The antibody covers a surface of the U6 snRNA-associated Sm-like protein LSm8 that is built mostly from strands, with hydrophobic side chains lying among charged ones. Every structure here is computed, and every verdict on binding is a prediction rather than a measurement.

Target: MSTALESYIHRTVAIVTSDGRMIVGTLKGFDQAINLILDESHERVFSSSQGVEQVVLGLYIVRGDNVAVIGEIDEETDSALDLGNIRAEPLNSVVH

Starting Fv: VH: QVQLVQSGAEVKKPGSSVKVSCKASGYTFTSYDMHWVRQAPGQGLEWMGIIGLNGRKTYYNQRFKGRVTITADESTSTAYMELSSLRSEDTAVYYCARNDPRYGTMDYWGQGTLVTVSS VL: DIVMTQTPLSLSVTPGQPASISCRSSQSFSEELDRLLRHWYLQKPGQSPQLLIYKLSSRASGVPDRFSGSGSGTDFTLKISRVEAEDVGVYYCMQLSFTQYTFGQGTKLEIK

Modelled complex:
Amino acid sequence: MSTALESYIHRTVAIVTSDGRMIVGTLKGFDQAINLILDESHERVFSSSQGVEQVVLGLYIVRGDNVAVIGEIDEETDSALDLGNIRAEPLNSVVH
Amino acid sequence: QVQLVQSGAEVKKPGSSVKVSCKASGYTFTSYDMHWVRQAPGQGLEWMGIIGLNGRKTYYNQRFKGRVTITADESTSTAYMELSSLRSEDTAVYYCARNDPRYGTMDYWGQGTLVTVSS
Amino acid sequence: DIVMTQTPLSLSVTPGQPASISCRSSQSFSEELDRLLRHWYLQKPGQSPQLLIYKLSSRASGVPDRFSGSGSGTDFTLKISRVEAEDVGVYYCMQLSFTQYTFGQGTKLEIK
């Protein structure tokens, strides 16, 4: 079991998937293959022409073979973001 | 009203393939993942796999060992399950079921598609 | 992978009497995850399955309060306080794991 990932249990994390999605949610558990169970999750969808769209996912499993990056959300910084005014190109698929 | 309407019953020979469709209506198709579940006559439910319709990532029950392929067509709001190298043991009713993301439950089910595999 | 063992496989119940269906999972995680990942489905005769209980003990929309769920560790249970004729069908427990969705074998409930 990864001790670094265990410290994220019950924390809000951002997951960047290999297919270029950003999933934000509360980490509830993981296994040895880094499969993740998130609760109260959503996807953040980036667009060059629109603000960040938040798509509700709820209880969501991210399979370990689809995890590219895991990071903890800093709630103070994140709550200060104006997602409706952020413009960015869509995330691309991550080729390993 | 959420509806999942599946294609009609099929009779297949061993060694062939079958592709079952599941047309969704009454909700935003790409906001919900789709499961496929089968039920052999007189038997219990068996989970086959799931497609994430935002991002198109699929995950399968390893018992099928690459014989199942799940796809979707957003333009028609239709999910598909293809099972290849059919055997008599694959005779079953095949269901699509929508994933409720709040709970990870199967909240709406299609009517089922009977696939009969016989020589 | 999770193995789900459901007991009994068949029940015959006089209307008005209680019923209890048990499910044993080969895996237990934490109390919180076990609650989040464990559900019950009912398949009435000639129908597709329908969600009955989610998150161990929460009733799905339209499910009467005579249905209740509970559990701890590897075991979880569905109880019907007073069986009615409309309760006939096959009851399936289900648990998610990190890689699989696993159903129990089913319990057929019949009226005596």

Numbering is sequential along each chain. H: and L: mark the antibody's heavy and light chains, and target residues carry no prefix. At the outset, the light chain lies over Lys28 to Asp31, Asn35 and Ile37. CDR-H2 reaches Arg21, Glu43, Arg63 and Asn66, while H:Pro101 in CDR-H3 pairs its backbone with that of Leu59. This design is the current lead until a variant outranks it.

Trial 1 combines H:N54D, H:G104D and L:F98I. H:Asn54 hydrogen-bonds to Arg21 and Glu43, H:Gly104 grazes Leu59, and L:Phe98 in CDR-L3 covers Gly29, Phe30, Asp31, Asn35 and Ile37. Predicted binding is reduced. No reliable pose emerges, though an acid near Glu43 and the missing ring are both plausible causes.

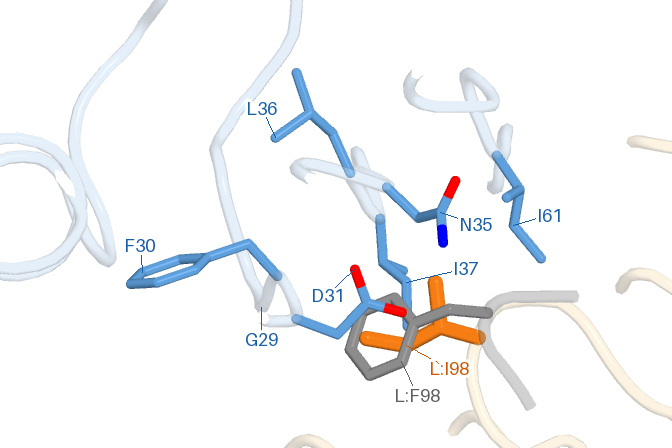
L:F98I, with the old side chain gray, the new one orange, and target residues including Phe30 and Ile37 blue. Here and below, any dashes link polar atoms that lie close in one sampled model; some don't hold up in repeat predictions, and the text doesn't count them.

Trial 2 makes L:L36Y in CDR-L1, where the leucine brushes Lys28, Asp39 and Leu59. Predicted affinity falls sharply. The variant cannot be placed with confidence; perhaps a rigid ring is too bulky here.

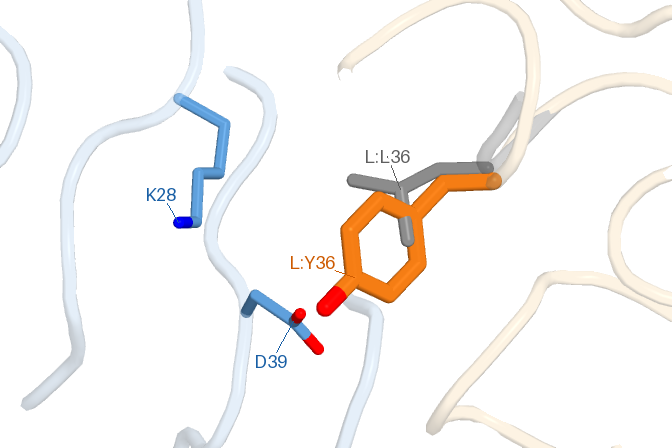
L:L36Y, laid onto the earlier pose beside Lys28 and Asp39.

Trial 3 brings together H:N54W, H:Y59L and L:F98V, replacing the asparagine bonded to Arg21 and Glu43, a tyrosine resting on Arg63, and the ring over Phe30. The modelled interface deteriorates badly. With the pose uncertain, no single mutation can be blamed.

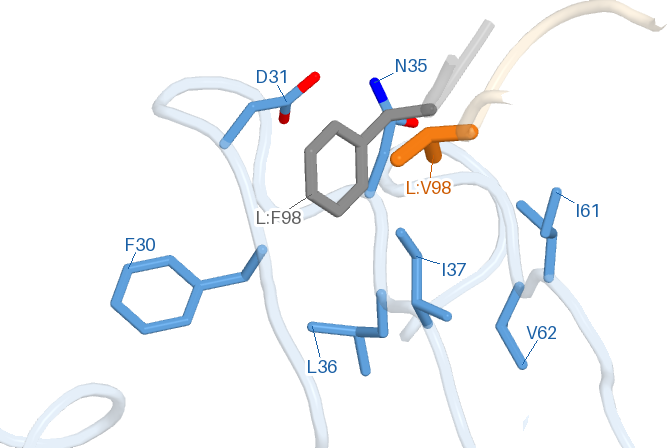
L:F98V with Phe30, Asp31, Asn35 and Ile37.

Trial 4 tests H:D33I, H:G104N and L:L36T. The old residues make only glancing contacts: H:Asp33 with Tyr60, H:Gly104 with Leu59, and L:Leu36 with Lys28, Asp39 and Leu59. The result is a large predicted loss, with no trustworthy pose to explain it.

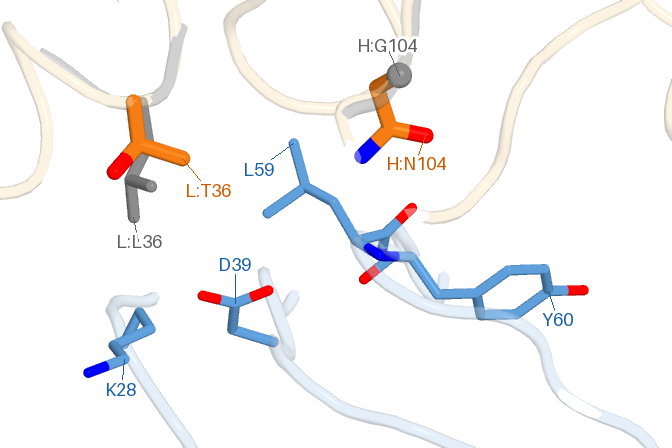
H:G104N and L:L36T, laid onto the earlier pose near Lys28, Asp39, Leu59 and Tyr60.

Trial 5 introduces H:G52E at a CDR-H2 glycine with no persistent target contact. Predicted affinity rises, and this variant becomes the current lead. The glutamate forms a salt bridge with Arg21, lies against Tyr60 and hydrogen-bonds to it, apparently filling unused space with a complementary polar group.

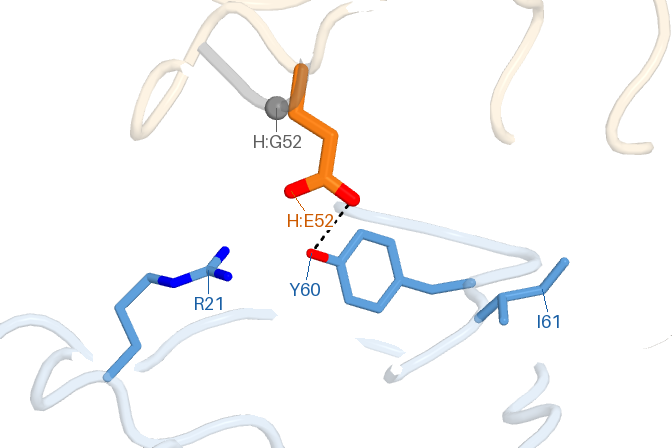
H:G52E with Arg21, Tyr60 and Ile61.

In trial 6, L:S97D replaces a CDR-L3 serine that skims Ile61. Predicted binding is essentially unchanged, and the serine stays. The aspartate only grazes Ile37 and Ile61, probably too lightly to matter.

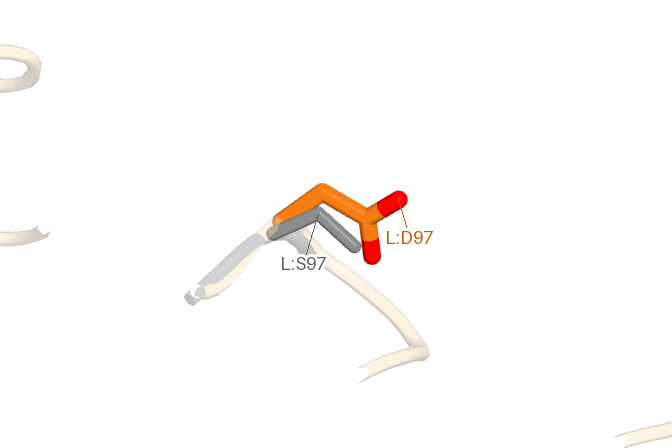
L:S97D, with no target residue near enough to draw.

Trial 7 combines H:E52D, H:K57G and L:T99S. In the current lead, H:Glu52 engages Arg21 and Tyr60, H:Lys57 rests on Asp19, and L:Thr99 makes a backbone hydrogen bond to Arg63. The modelled interface deteriorates. The aspartate keeps Tyr60 but loses the salt bridge, plausibly because it is shorter. The Asp19 contact and the hydrogen bonds to Arg63 and from H:Asn54 to Glu43 also go, although H:Asn54 picks up Val55.

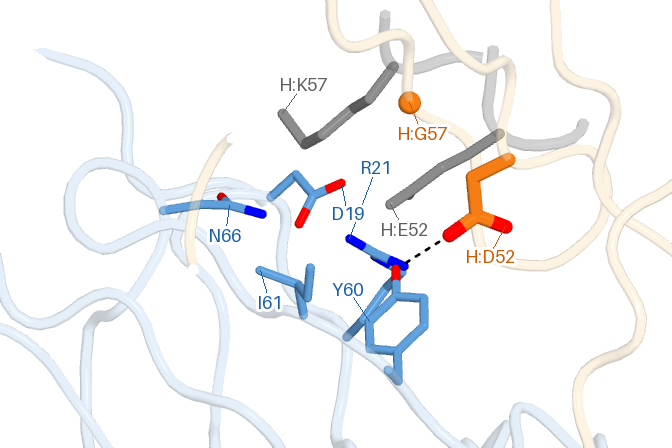
H:E52D and H:K57G with Asp19, Arg21 and Tyr60.

Trial 8 changes the same two CDR-H2 residues with H:E52Q and H:K57S, and adds L:L36W where the leucine now leans on Lys28. Predicted binding is greatly reduced. No dependable pose results, but both the lost charges and the large ring may contribute.

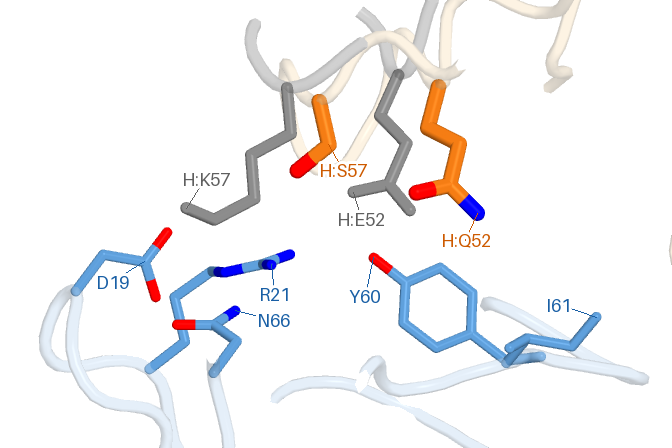
H:E52Q and H:K57S with Asp19, Arg21 and Tyr60.

Trial 9 makes H:Y59K, L:L36T and L:Y101E, at residues touching Arg63, Lys28 and, faintly, Ile61, respectively. Predicted affinity falls. H:Lys59 gives up the Arg63 packing, L:Thr36 shifts to Leu59, and L:Glu101 finds no lasting partner. Elsewhere, the Asp19 contact and hydrogen bonds to Glu43 and Arg63 disappear. Lysine is probably a poor neighbour for Arg63, though its effect is not isolated.

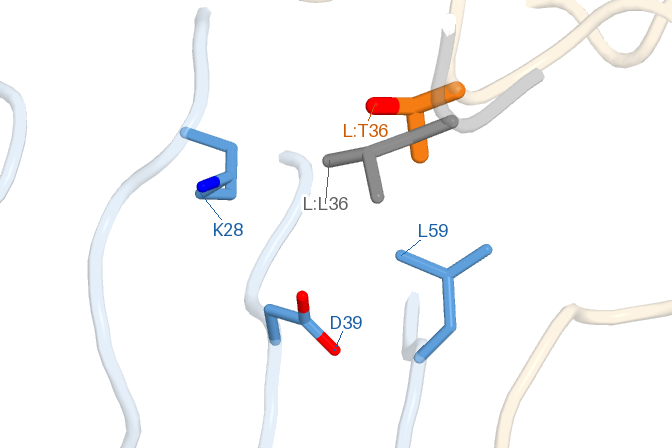
L:L36T with Lys28, Asp39 and Leu59.

Trial 10 exchanges the lysine lying against Asp19 through H:K57R. The modelled interface improves, and the mutation joins the current lead. Arginine forms a salt bridge with Asp19 and packs against Arg21. Its broad guanidinium group seems to gain enough to offset both Arg21's like charge and the loss of the hydrogen bond from H:Asn54 to Glu43.

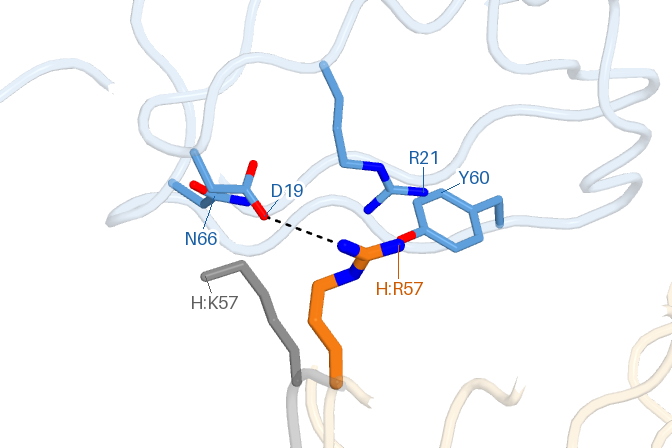
H:K57R with Asp19, Arg21, Tyr60 and Asn66.

Trial 11 combines H:N54R, H:G104L and L:L36M. H:Asn54 now only brushes Glu43 and Val55, H:Gly104 grazes Leu59, and L:Leu36 rests on Lys28. There is a predicted gain, and all three are carried forward. H:Arg54 makes a salt bridge with Glu43 and lies on Val55, H:Leu104 covers Leu59 and Ile61, and the flexible L:Met36 spans Lys28 and Leu59. Charge pairing and hydrophobic burial probably both help, but their shares cannot be separated.

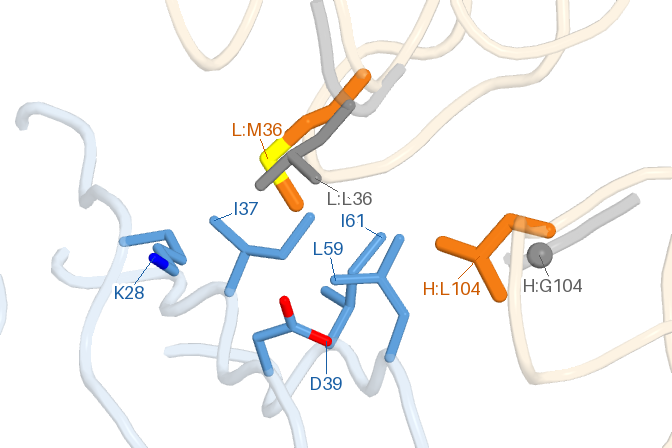
L:L36M and H:G104L with Lys28, Leu59 and Ile61.

Trial 12 tests H:L104I, L:E32Y and L:L37I. H:Leu104 sits on Leu59 and Ile61, L:Glu32 pairs with the charge of Lys28 and hydrogen-bonds to His10, and L:Leu37 meets Ile37. Predicted affinity falls steeply. H:Ile104 keeps both partners, but L:Ile37 loses its contact. L:Tyr32 still touches Lys28 and bonds to Asp39, yet lacks the salt bridge and the His10 bond, making the CDR-L1 mutations the likelier causes.

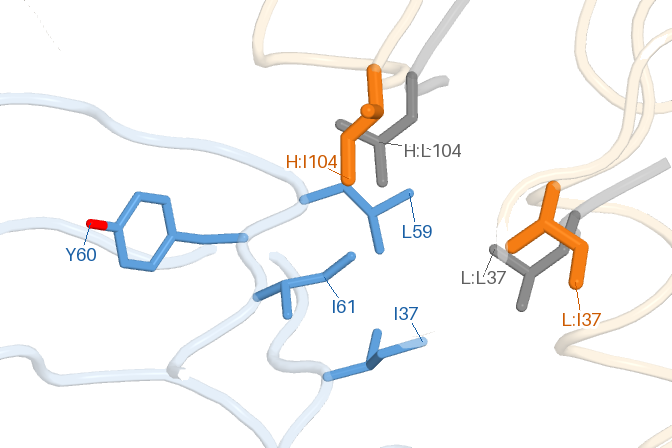
H:L104I and L:L37I with the target's Ile37, Leu59 and Ile61.

In trial 13, H:L104D alone replaces the leucine over Leu59 and Ile61. Predicted binding is reduced. The aspartate retains only Leu59, and L:Met36 loses its own packing there. A short, charged side chain presumably suits this hydrophobic patch poorly.

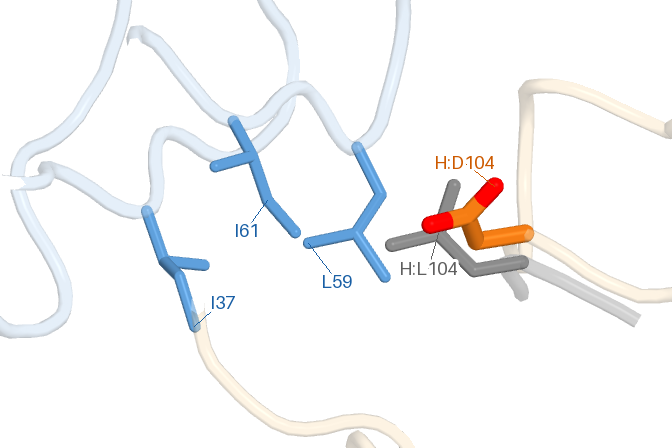
H:L104D with Ile37, Leu59 and Ile61.

Trial 14 makes H:R57K, H:M106I and L:L96I. Of the old residues, only the arginine consistently contacts the target, at Asp19 and Arg21. The outcome is a predicted loss. Lysine touches Asp19 and hydrogen-bonds to Asn66, H:Ile106 stays out of contact, L:Ile96 skims Ile61, and L:Phe98 gains a backbone bond to Arg63. The missing Asp19 salt bridge is the likeliest explanation, in keeping with trial 10.

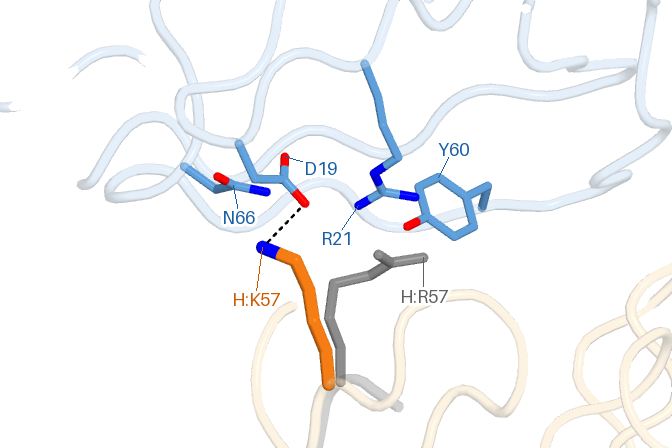
H:R57K with Asp19, Arg21 and Asn66.

Trial 15 applies L:F98Q to the ring covering Gly29 to Asp31 and Asn35 to Ile37. The modelled interface deteriorates severely. Glutamine makes only faint contact with Asp31, Asn35 and Arg63, suggesting that a flexible amide cannot replace a broad nonpolar face.

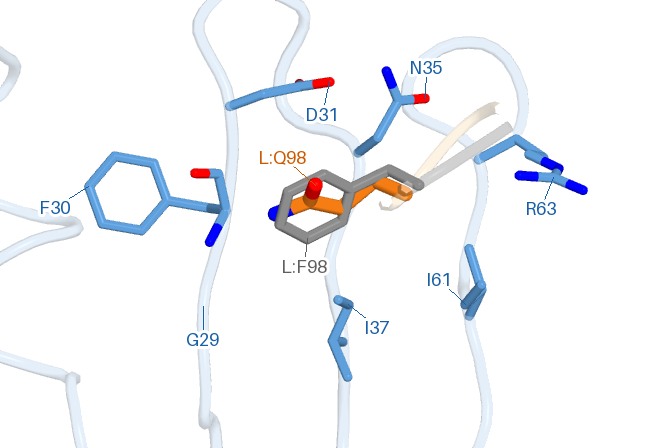
L:F98Q with Phe30, Asp31, Asn35 and Arg63.

Trial 16 combines H:Y103T, L:L33V and L:F98P. H:Tyr103 brushes Leu59, L:Leu33 lies on Lys28 and Ile37, and L:Phe98 covers the patch just described. Predicted binding is much reduced. The threonine and valine preserve their positions' contacts, whereas proline packs only against Asn35 and Ile61, which again points toward the lost ring.

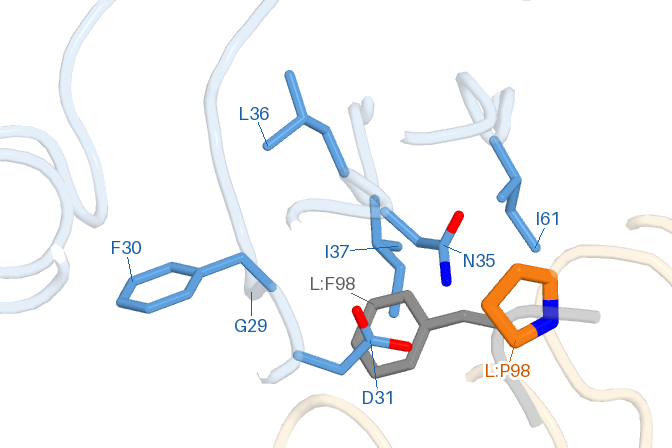
L:F98P with Phe30, Asn35, Ile37 and Ile61.

Trial 17 makes L:F98V by itself, at the same ring over Phe30 and its neighbours. Predicted affinity falls. Valine holds Asp31, Asn35 and Ile37 and adds Ile61, but misses the target's Gly29, Phe30 and Leu36. This partial nonpolar cover may explain why it costs less than glutamine.

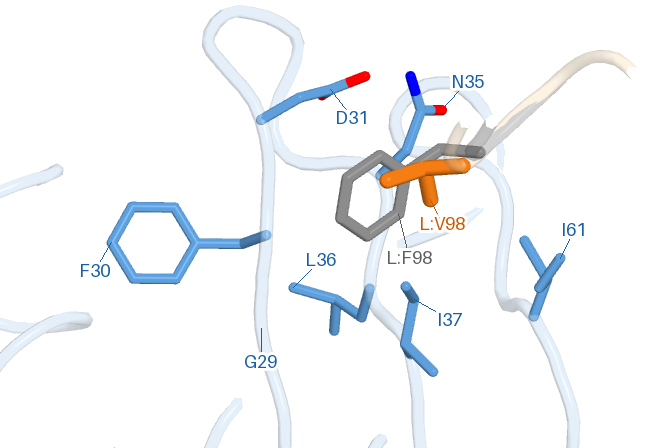
L:F98V with Gly29, Phe30, Asp31, Asn35 and Ile37.

Trial 18 places H:Y103P in CDR-H3, where the tyrosine lightly touches Leu59. The modelled interface deteriorates. Proline keeps that light contact, but H:Leu104 loses Ile61, even as H:Pro101 gains packing on Leu57 and L:Phe98 a backbone bond to Arg63. Proline may reshape the loop and displace its neighbour.

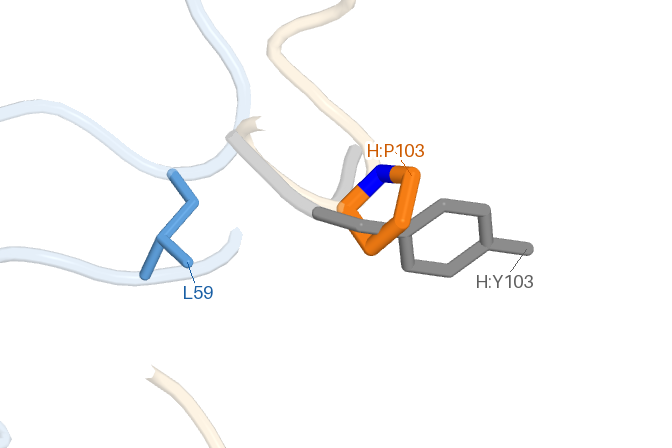
H:Y103P beside Leu59.

The best design is that of trial 11, carrying H:G52E, H:N54R, H:K57R, H:G104L and L:L36M. Its predicted binding is greatly improved over the start, and its interface is modelled with confidence.

Final Fv: VH: QVQLVQSGAEVKKPGSSVKVSCKASGYTFTSYDMHWVRQAPGQGLEWMGIIELRGRRTYYNQRFKGRVTITADESTSTAYMELSSLRSEDTAVYYCARNDPRYLTMDYWGQGTLVTVSS VL: DIVMTQTPLSLSVTPGQPASISCRSSQSFSEELDRMLRHWYLQKPGQSPQLLIYKLSSRASGVPDRFSGSGSGTDFTLKISRVEAEDVGVYYCMQLSFTQYTFGQGTKLEIK

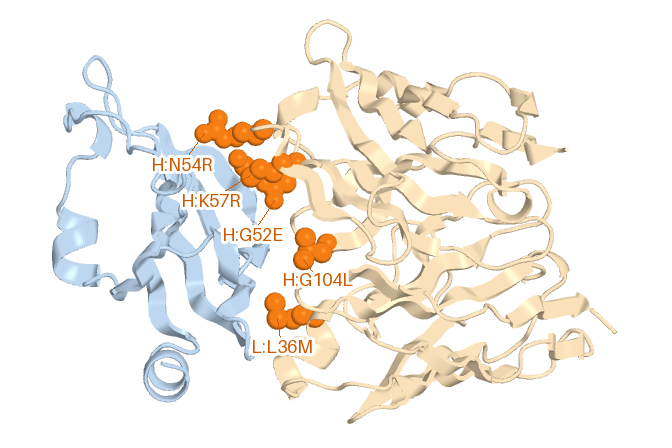
The whole final complex, with the target pale blue, the binder pale orange, and side chains that differ from the start as orange spheres.

On the light chain, the predictions favor an aromatic face at L:98, spread over Gly29 to Asp31 and Asn35 to Ile37. Less directly, they support an acid at L:32 for Lys28, leucine at L:37 against the target's Ile37, and a flexible nonpolar chain at L:36. On the heavy chain, they favor a hydrophobic residue at H:104 over Leu59 and Ile61, near the backbone pairing of H:Pro101. CDR-H2 does best with long charged side chains: arginine at H:57 for Asp19, probably arginine at H:54 for Glu43, and glutamate at H:52, which holds Tyr60 in the final model although its Arg21 salt bridge is no longer present. H:Tyr59 adds packing against Arg63. The predictions argue against small or polar residues at L:98, aromatic rings at L:36, an acid at H:104 and proline at H:103.